# Reworking a Minibinder for a CMP/dCMP-Type Deaminase Domain

The target is a CMP/dCMP-type deaminase domain-containing protein.

Target sequence: MSKVKNIIDMIMKLEERPSWHEYFLMVAFLISKRASCDRLKVGCVITFNNRVVSTGYNGHIKGAVHTSVIVDGHEQMTIHAETNAVADAAARSGQLEGSTAYITSYPCINCAKSLIAAGIKEIFYCNDYKNNIICEKLYKIANVNITKIVID

Starting binder sequence: NFEGFYDPDFDPDAEIEDPNSEAYRRAEAWAPLFADELAALSPEELRQQMRNLADDYFEQFGPEGEERKEEFLEKYGKNPFAFLAFAVLILYSN

Predicted structure:
């Protein structure tokens, strides 16, 4: 509780209105704290016309992981935040075509495929993470803008 | 879709080196599309690009995967064609 209060206190000290990019990235970072993965916590917020369409964070689905080899505690698959956000929008008939994704870290190549296939037009991310030229080319071919947002 | 790509016994070397493999043939088709991007990379930058693609794939295999990754990077990490062929394997295996 005291750590949540400290965060609220920091928010109340903001002197300027956060931009939409700052707002949705802060939401993505908050969502990332729900991630069950200990290595890299990722959050994703999908928006359309500055309204949240869906959210996602990376995590495994206990008891619902379907693999050819099931070894509890050894090979639990982590579903990426981006994939969970796209699936959430699909489950709720949310507007994905032409939407914007705010992601805490650079999307991996498989998530790039999912975001492009879903019709995402813009991607904003904060942290470099295994950035690669294959993804950059895919975004160019698909006319998807990807931009790193530096938060000081 | 490359059947068995995610099995621990799968060896990407065969797909990367065989001129008749789909990964090889697609990498040949991709090469002109990536020529400028690849030419702009130093050998060390290309090795990092390969590592960026390889980490998630090999990480799934635990400590043995880390050893396999380092061997893979020593063999292919500065090879532009191998980079494209491996990217094809990743893209078309999901």
């Amino acid at each position: 509780m005291s750590k949540v209060k400290n965060i609220i206190d920091m928010i109340m000290k903001l002197e300027e209105r956060p931009s939409w990019h700052e707002y949705f990235l802060m939401v993505a970072f908050l969502i990332s704290k729900r991630a069950s993965c200990d290595r890299l916590k990722v959050g994703c917020v999908i928006t359309f016309n500055n309204r949240v369409v869906s959210t996602g964070y990376n995590g495994h689905i206990k008891g619902a992981v379907h693999t050819s080899v099931i070894v509890d505690g050894h090979e639990q698959m982590t579903i990426h935040a981006e994939t969970n956000a796209v699936a959430d929008a699909a489950a709720r008939s949310g507007q994905l075509e032409g939407s914007t994704a705010y992601i805490t870290s650079y999307p991996c190549i498989n998530c790039a495929k999912s975001l492009i296939a879903a019709g995402i037009k813009e991607i904003f991310y904060c942290n470099d993470y295994k950035n690669n030229i294959i993804c950059e080319k895919l975004y160019k071919i698909a006319n998807v803008n990807i931009t790193k947002i530096v938060i000081d | 879709n490359f059947e068995g790509f995610y099995d621990p016994d799968f060896d990407p070397d065969a797909e990367i080196e065989d001129p008749n493999s789909e990964a090889y043939r697609r990498a040949e088709a991709w090469a002109p599309l990536f020529a400028d991007e690849l030419a702009a990379l130093s050998p060390e930058e290309l090795r990092q690009q390969m590592r960026n693609l390889a980490d998630d794939y090999f990480e799934q295999f635990g400590p043995e995967g880390e050893e396999r990754k380092e061997e893979f990077l020593e063999k292919y990490g500065k090879n532009p064609f191998a980079f494209l062929a491996f990217a094809v394997l990743i893209l078309y295996s999901n």

Both the structures and the verdicts on whether a change raises, lowers or preserves binding are computed, not measured.

## 1. L53S and E59Q

For the L53S, E59Q variant, the interface with the target is predicted to bind worse than that of the parent, here the starting design. Both positions lie on the binder's helix 3. In the parent, L53 packs against the target's N132, and E59 forms a salt bridge with the target's R39. S53 replaces the packing with a hydrogen bond to N132, and Q59 keeps only a hydrogen bond to R39. The binder's Q49 also loses its packing on N132. A likely reason is that neutral glutamine cannot match glutamate's charge attraction to arginine, though the two changes are not separated. The parent stays.

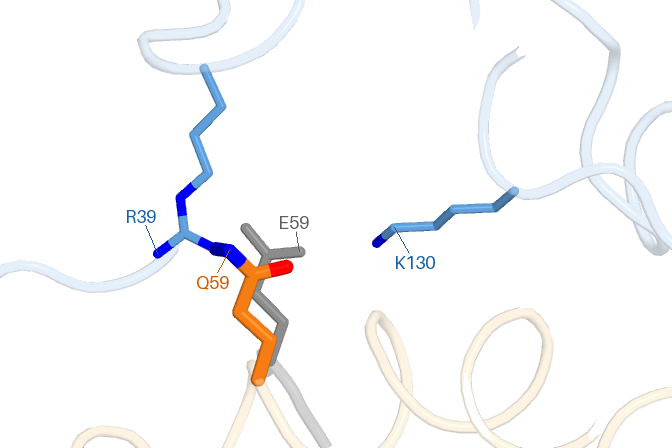
Close-up of E59Q, with the old side chain in gray, the new one in orange, and the target's R39 and K130 in blue. Dashes in these pictures mark polar contacts in a single prediction; a bond that most other predictions lack is treated as absent in the text.

## 2. I90N and L91I

The I90N, L91I variant looks, by prediction, like a worse binder than the parent, which is still the starting design. These neighbors sit on the binder's helix 5. I90 only grazes the target's I109 and N110, and N90 does much the same, adding a light touch on K113. L91 packs on I109 and K113, while I91 packs on I109 and I134. The backbone hydrogen bond from position 91 to K113 survives. Polar asparagine probably suits the neighborhood of I109 less well than isoleucine did, but the contacts differ little and do not settle which change matters. Neither is kept.

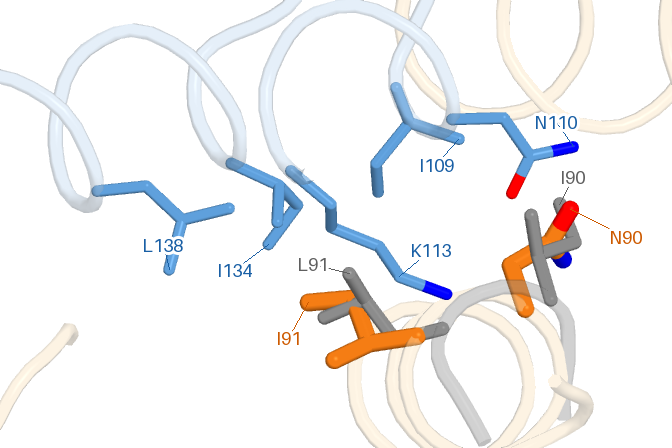
Close-up of I90N and L91I beside the target's I109, N110, K113, I134 and L138.

## 3. L41E and D55Y

Introducing L41E and D55Y into the starting design is predicted to lower binding to the target by a wide margin. L41, in a binder loop, makes slight contact with the target's I133. D55, on helix 3, packs on K130 and forms a salt bridge with it. The model finds no trustworthy placement for the variant, so its new contacts cannot be read. One plausible inference is that tyrosine, lacking aspartate's negative charge, gives up the attraction to K130. The blame cannot be divided between the two changes, and the parent stands.

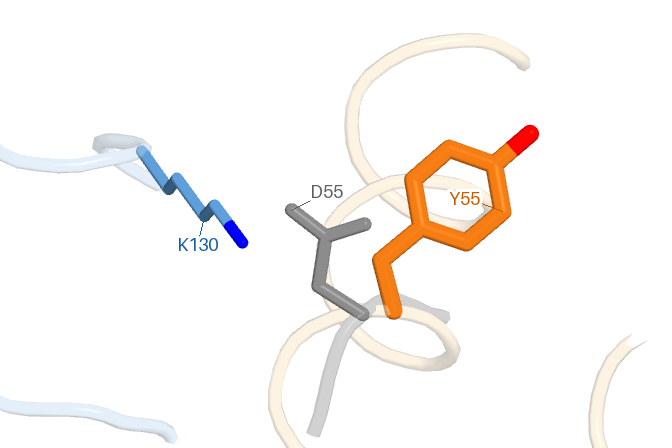
Close-up of D55Y beside the target's K130.

## 4. D55M and E59V

As a variant of the parent, D55M, E59V is predicted to be a weaker binder of the target. Both changes replace an acidic residue on the binder's helix 3 of the starting design. M55 still packs on the target's K130, but the salt bridge is gone. V59 loses the salt bridge with R39 and packs on the target's E75 instead. The likely cost is charge: neither methionine nor valine can pair with a basic residue as aspartate and glutamate do. The starting design remains the parent.

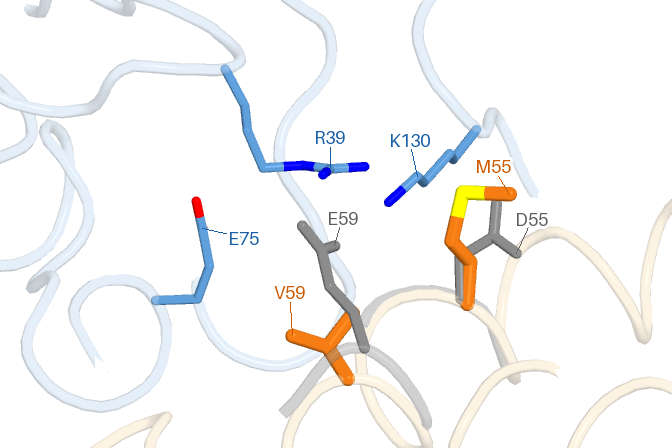
Close-up of D55M and E59V beside the target's R39, E75 and K130.

## 5. Q49V and N94D

One would expect the Q49V, N94D variant, compared with the parent, to bind the target much more weakly. In the starting design, Q49 on helix 3 packs on the target's N132 and I133, and its side chain hydrogen-bonds to the backbone of I133. N94, in the loop at the binder's end, hydrogen-bonds to the target's N110. The variant yields no reliable pose. Valine's side chain cannot hydrogen-bond, so the loss of that link may contribute, but N94D is not tested alone. Both changes are dropped.

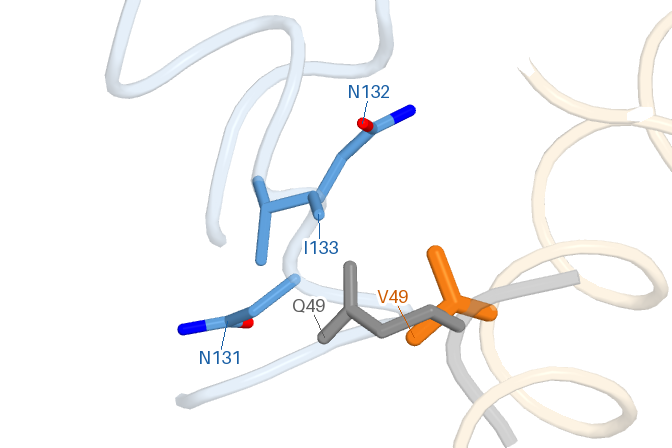
Close-up of Q49V beside the target's N131, N132 and I133.

## 6. L41F and L84F

The likely effect of L41F and L84F, according to the model, is that binding gets much weaker. In the starting design, L41 in its loop lightly touches the target's I133, and L84 on helix 5 lightly touches I134. Both changes keep a hydrophobic side chain but make it larger and aromatic. The predicted complex no longer settles into a dependable arrangement. Extra bulk may be hard to fit at one or both places, though such slight contacts cannot show this. The parent is unchanged.

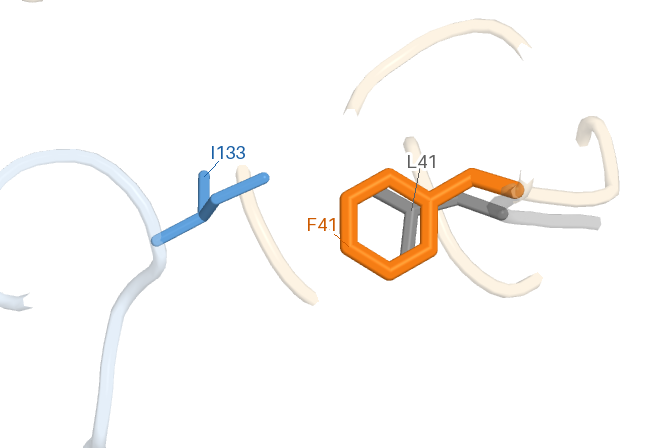
Close-up of L41F beside the target's I133.

## 7. F34I and E59R

For the F34I, E59R variant, the interface with the target is predicted to bind better than the parent's. F34, on the binder's helix 2, packs on the target's I134 and K137; I34 packs on both and on I133 as well. On helix 3, E59 gives up its salt bridge with R39. R59 packs on R39 but places like charge near both R39 and K130.

The binder also shifts. W30 now packs on K137 and L138, and E37 on I133, while Q49, N52 and L53 each lose a contact. Isoleucine probably suits this hydrophobic patch, but the contacts do not explain how the arginine is tolerated, and the pair is untested apart. I34 and R59 both carry forward into the new parent.

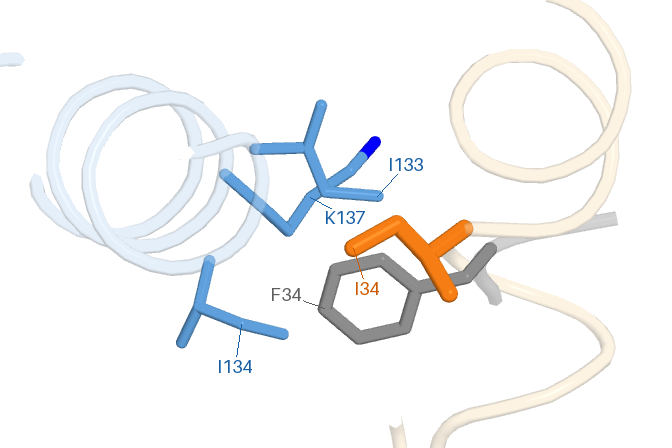
Close-up of F34I beside the target's I133, I134 and K137.

## 8. G65A

The G65A variant looks, by prediction, like a worse binder than the new parent. G65 lies on the binder's helix 4 and has no steady contact with the target, and neither does A65. Elsewhere, W30 gains packing on the target's I141, Q49 a hydrogen bond to the backbone of N131, and F83 packing on I134, while E37 loses its packing on I133. These contacts do not explain the result. Glycine is kept.

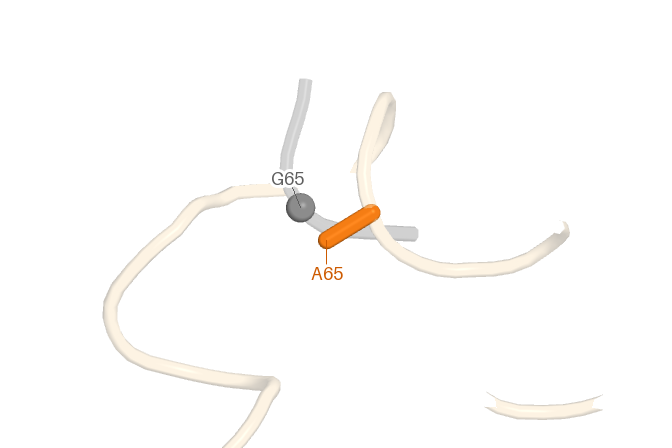
Close-up of G65A, with no target residue near enough to be drawn.

## 9. L38K and L91F

Introducing L38K and L91F is predicted to lower binding to the target severely. In the parent, L38 on helix 2 packs on the target's I133. L91 on helix 5 packs on I109, K113 and L138, and its backbone hydrogen-bonds to K113. No credible pose emerges for the variant. Placing lysine's charge where leucine met isoleucine is a probable fault, while phenylalanine's larger ring may add another. The parent retains both leucines.

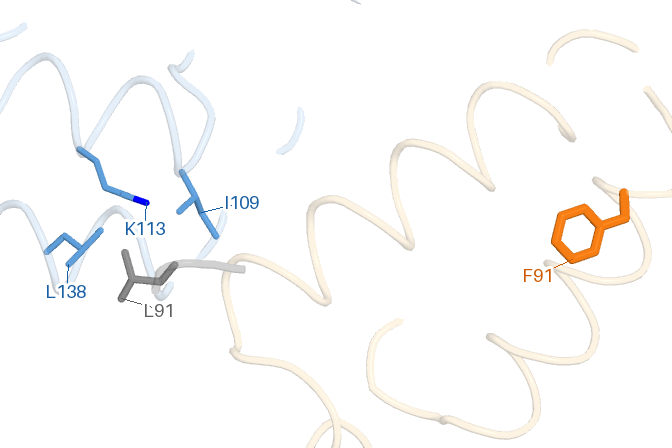
Close-up of L91F, laid onto the earlier design's pose, beside the target's I109, K113 and L138.

## 10. L53I and L91V

As a variant of the parent, L53I, L91V is predicted to be a stronger binder of the target. On helix 3, L53 has only a faint contact with the target's I109, whereas I53 packs on I109 and N132. On helix 5, V91 keeps the backbone hydrogen bond to K113 and the packing on L138, but gives up packing on I109 and K113.

Q49, N52 and D55 gain contacts with I133, N131 and K130 respectively, while I34, E37 and L41 each lose one. The fuller packing of I53 is a reasonable explanation, though V91 arrives with it. Both changes join I34 and R59 in the parent.

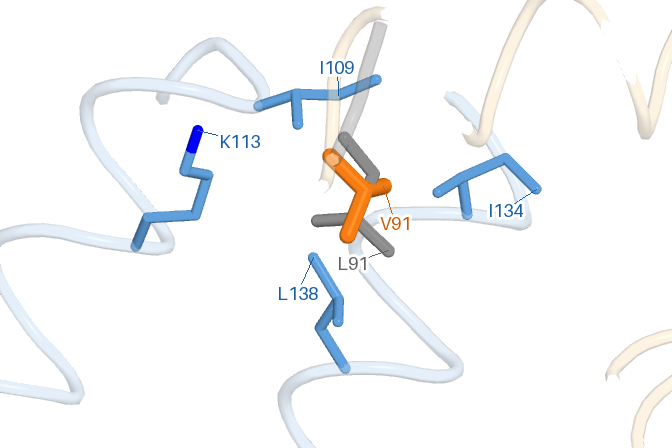
Close-up of L91V beside the target's I109, K113, I134 and L138.

## 11. G62S and V91D

One would expect the G62S, V91D variant, compared with the parent, to bind the target far more weakly. G62, in a binder loop, makes a backbone hydrogen bond to the target's H74; S62 has no steady contact. V91 packs on L138 and hydrogen-bonds to K113 through its backbone, whereas D91 merely brushes N110 and K113. The pose shifts, and I53 and I90 both lose their packing on I109. Charged aspartate is probably a poor replacement for a side chain facing leucine, but G62S may share the damage. The parent keeps G62 and V91.

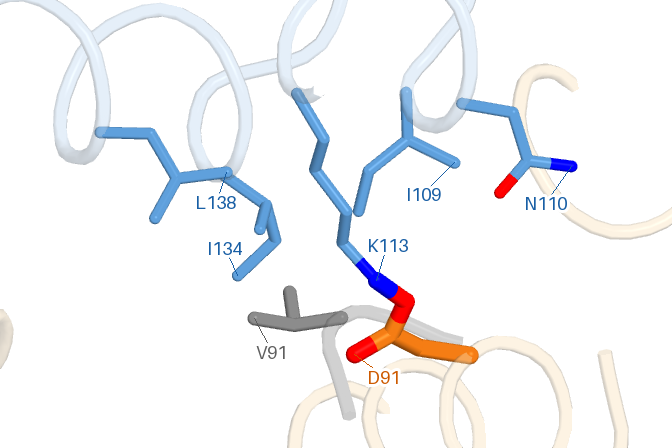
Close-up of V91D beside the target's I109, N110, K113, I134 and L138.

## 12. E37W and G62N

The likely effect of E37W and G62N is, on prediction, that binding gets far weaker. E37, on helix 2, forms a salt bridge with the target's K137, and G62 supplies the loop's backbone hydrogen bond to H74. The variant has no pose worth interpreting. Tryptophan carries no charge to pair with the lysine, which may explain part of the loss; the share due to G62N is unknown. Neither change is retained.

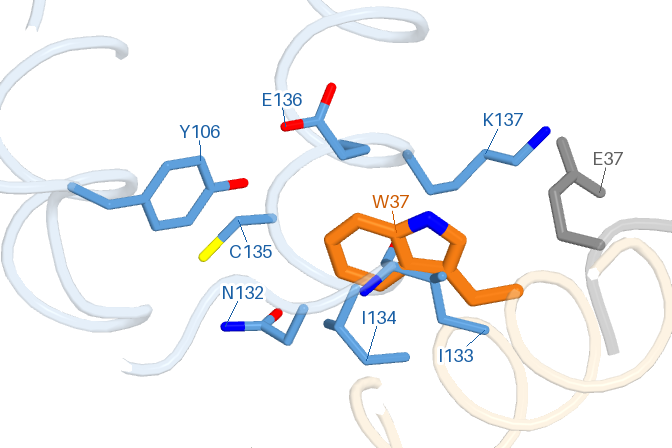
Close-up of E37W, laid onto the earlier design's pose, beside the target's Y106, N132, I133, I134, C135, E136 and K137.

## 13. Q48E

For the Q48E variant, the interface with the target is predicted to bind far worse than the parent's. Q48 is on the binder's helix 3 and has no steady contact with the target. The change adds a negative charge, and the model loses confidence in the whole placement. As the only change, Q48E accounts for the predicted drop, but the contacts do not reveal how. Glutamine stays.

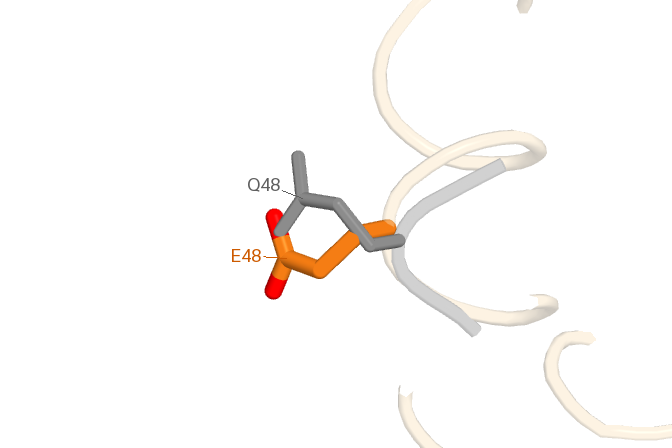
Close-up of Q48E, laid onto the earlier design's pose, with no target residue near enough to be drawn.

## 14. L38T and R59L

The L38T, R59L variant looks, by prediction, like a far worse binder than the parent. L38 packs on the target's I133 from helix 2, and R59 packs on R39 from helix 3, with K130 also nearby. The variant gives no firm pose. Threonine is smaller and more polar than leucine, so it probably covers I133 less well. Removing R59's charge also removes a like-charge clash, yet no benefit appears in this pairing. The parent is unaltered.

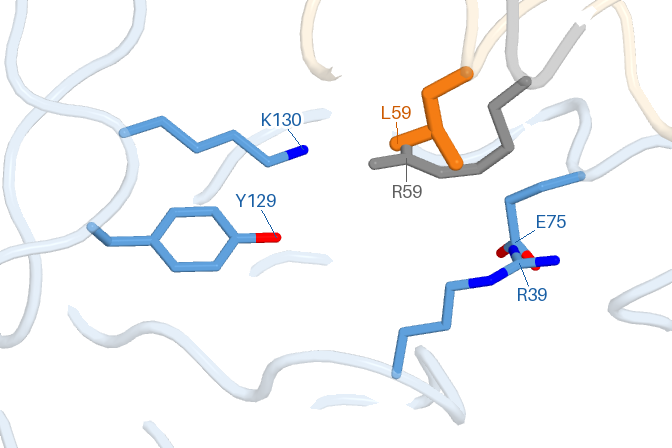
Close-up of R59L, laid onto the earlier design's pose, beside the target's R39, E75, Y129 and K130.

## 15. D7S

Introducing D7S is predicted to raise binding to the target. D7 lies in a loop near the start of the binder and has no steady contact with the target, and S7 has none either. Nearby, however, Y6 gains a hydrogen bond to the target's N110, and W30 gains packing on I134. The change removes a negative charge, but how that would lead to these gains is not evident. S7 is carried forward.

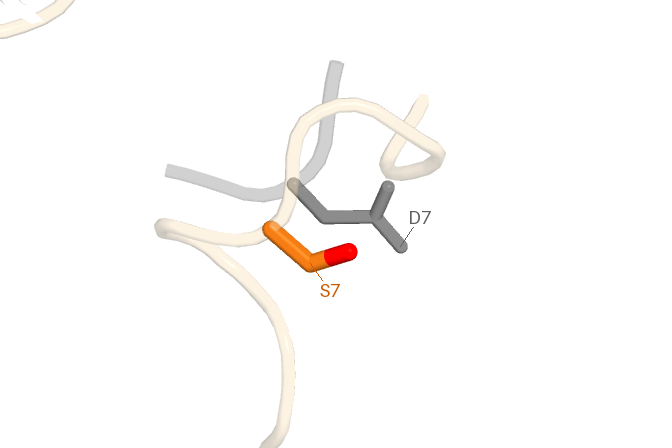
Close-up of D7S, with no target residue near enough to be drawn.

## The final design

The last parent is the best design overall, carrying D7S, F34I, L53I, E59R and L91V. It is predicted to bind far better than the starting design.

Final binder sequence: NFEGFYSPDFDPDAEIEDPNSEAYRRAEAWAPLIADELAALSPEELRQQMRNIADDYFRQFGPEGEERKEEFLEKYGKNPFAFLAFAVLIVYSN

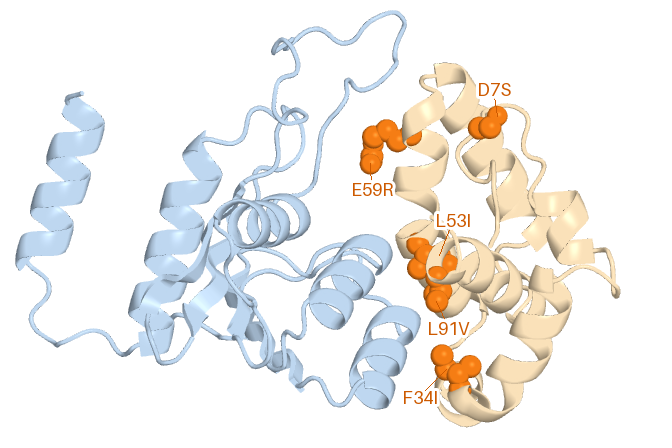
The whole final complex, with the target in pale blue, the binder in pale orange, and the side chains that differ from the start as orange spheres.

## What this target wants from a binder

The predictions favor a hydrophobic center edged with charge. On helix 2, W30, I34 and L38 cover the target's I133, I134, K137 and L138. Position 34 accepts isoleucine, while both polar replacements of L38 appear in much weaker variants. On helix 5, position 91 favors valine over the other side chains seen there, and aspartate looks especially unsuitable, though every change there had a partner.

Acidic side chains suit the target's lysines: E37 faces K137, and D55 and D56 face K130. Uncharged replacements at 37 and 55 accompany predicted losses. Position 59 is less clear. Glutamate and arginine both occur in parents, while glutamine, valine and leucine occur only in weaker variants, always alongside another change.

On helix 3, Q49 and N52 reach the target's backbone and are worth keeping, and isoleucine at 53 is favored over serine. G62 is also best left alone, since both replacements come with large predicted losses. Finally, G65A, Q48E and D7S, each made alone, show that residues without direct contact can still shift the prediction, so they too deserve care.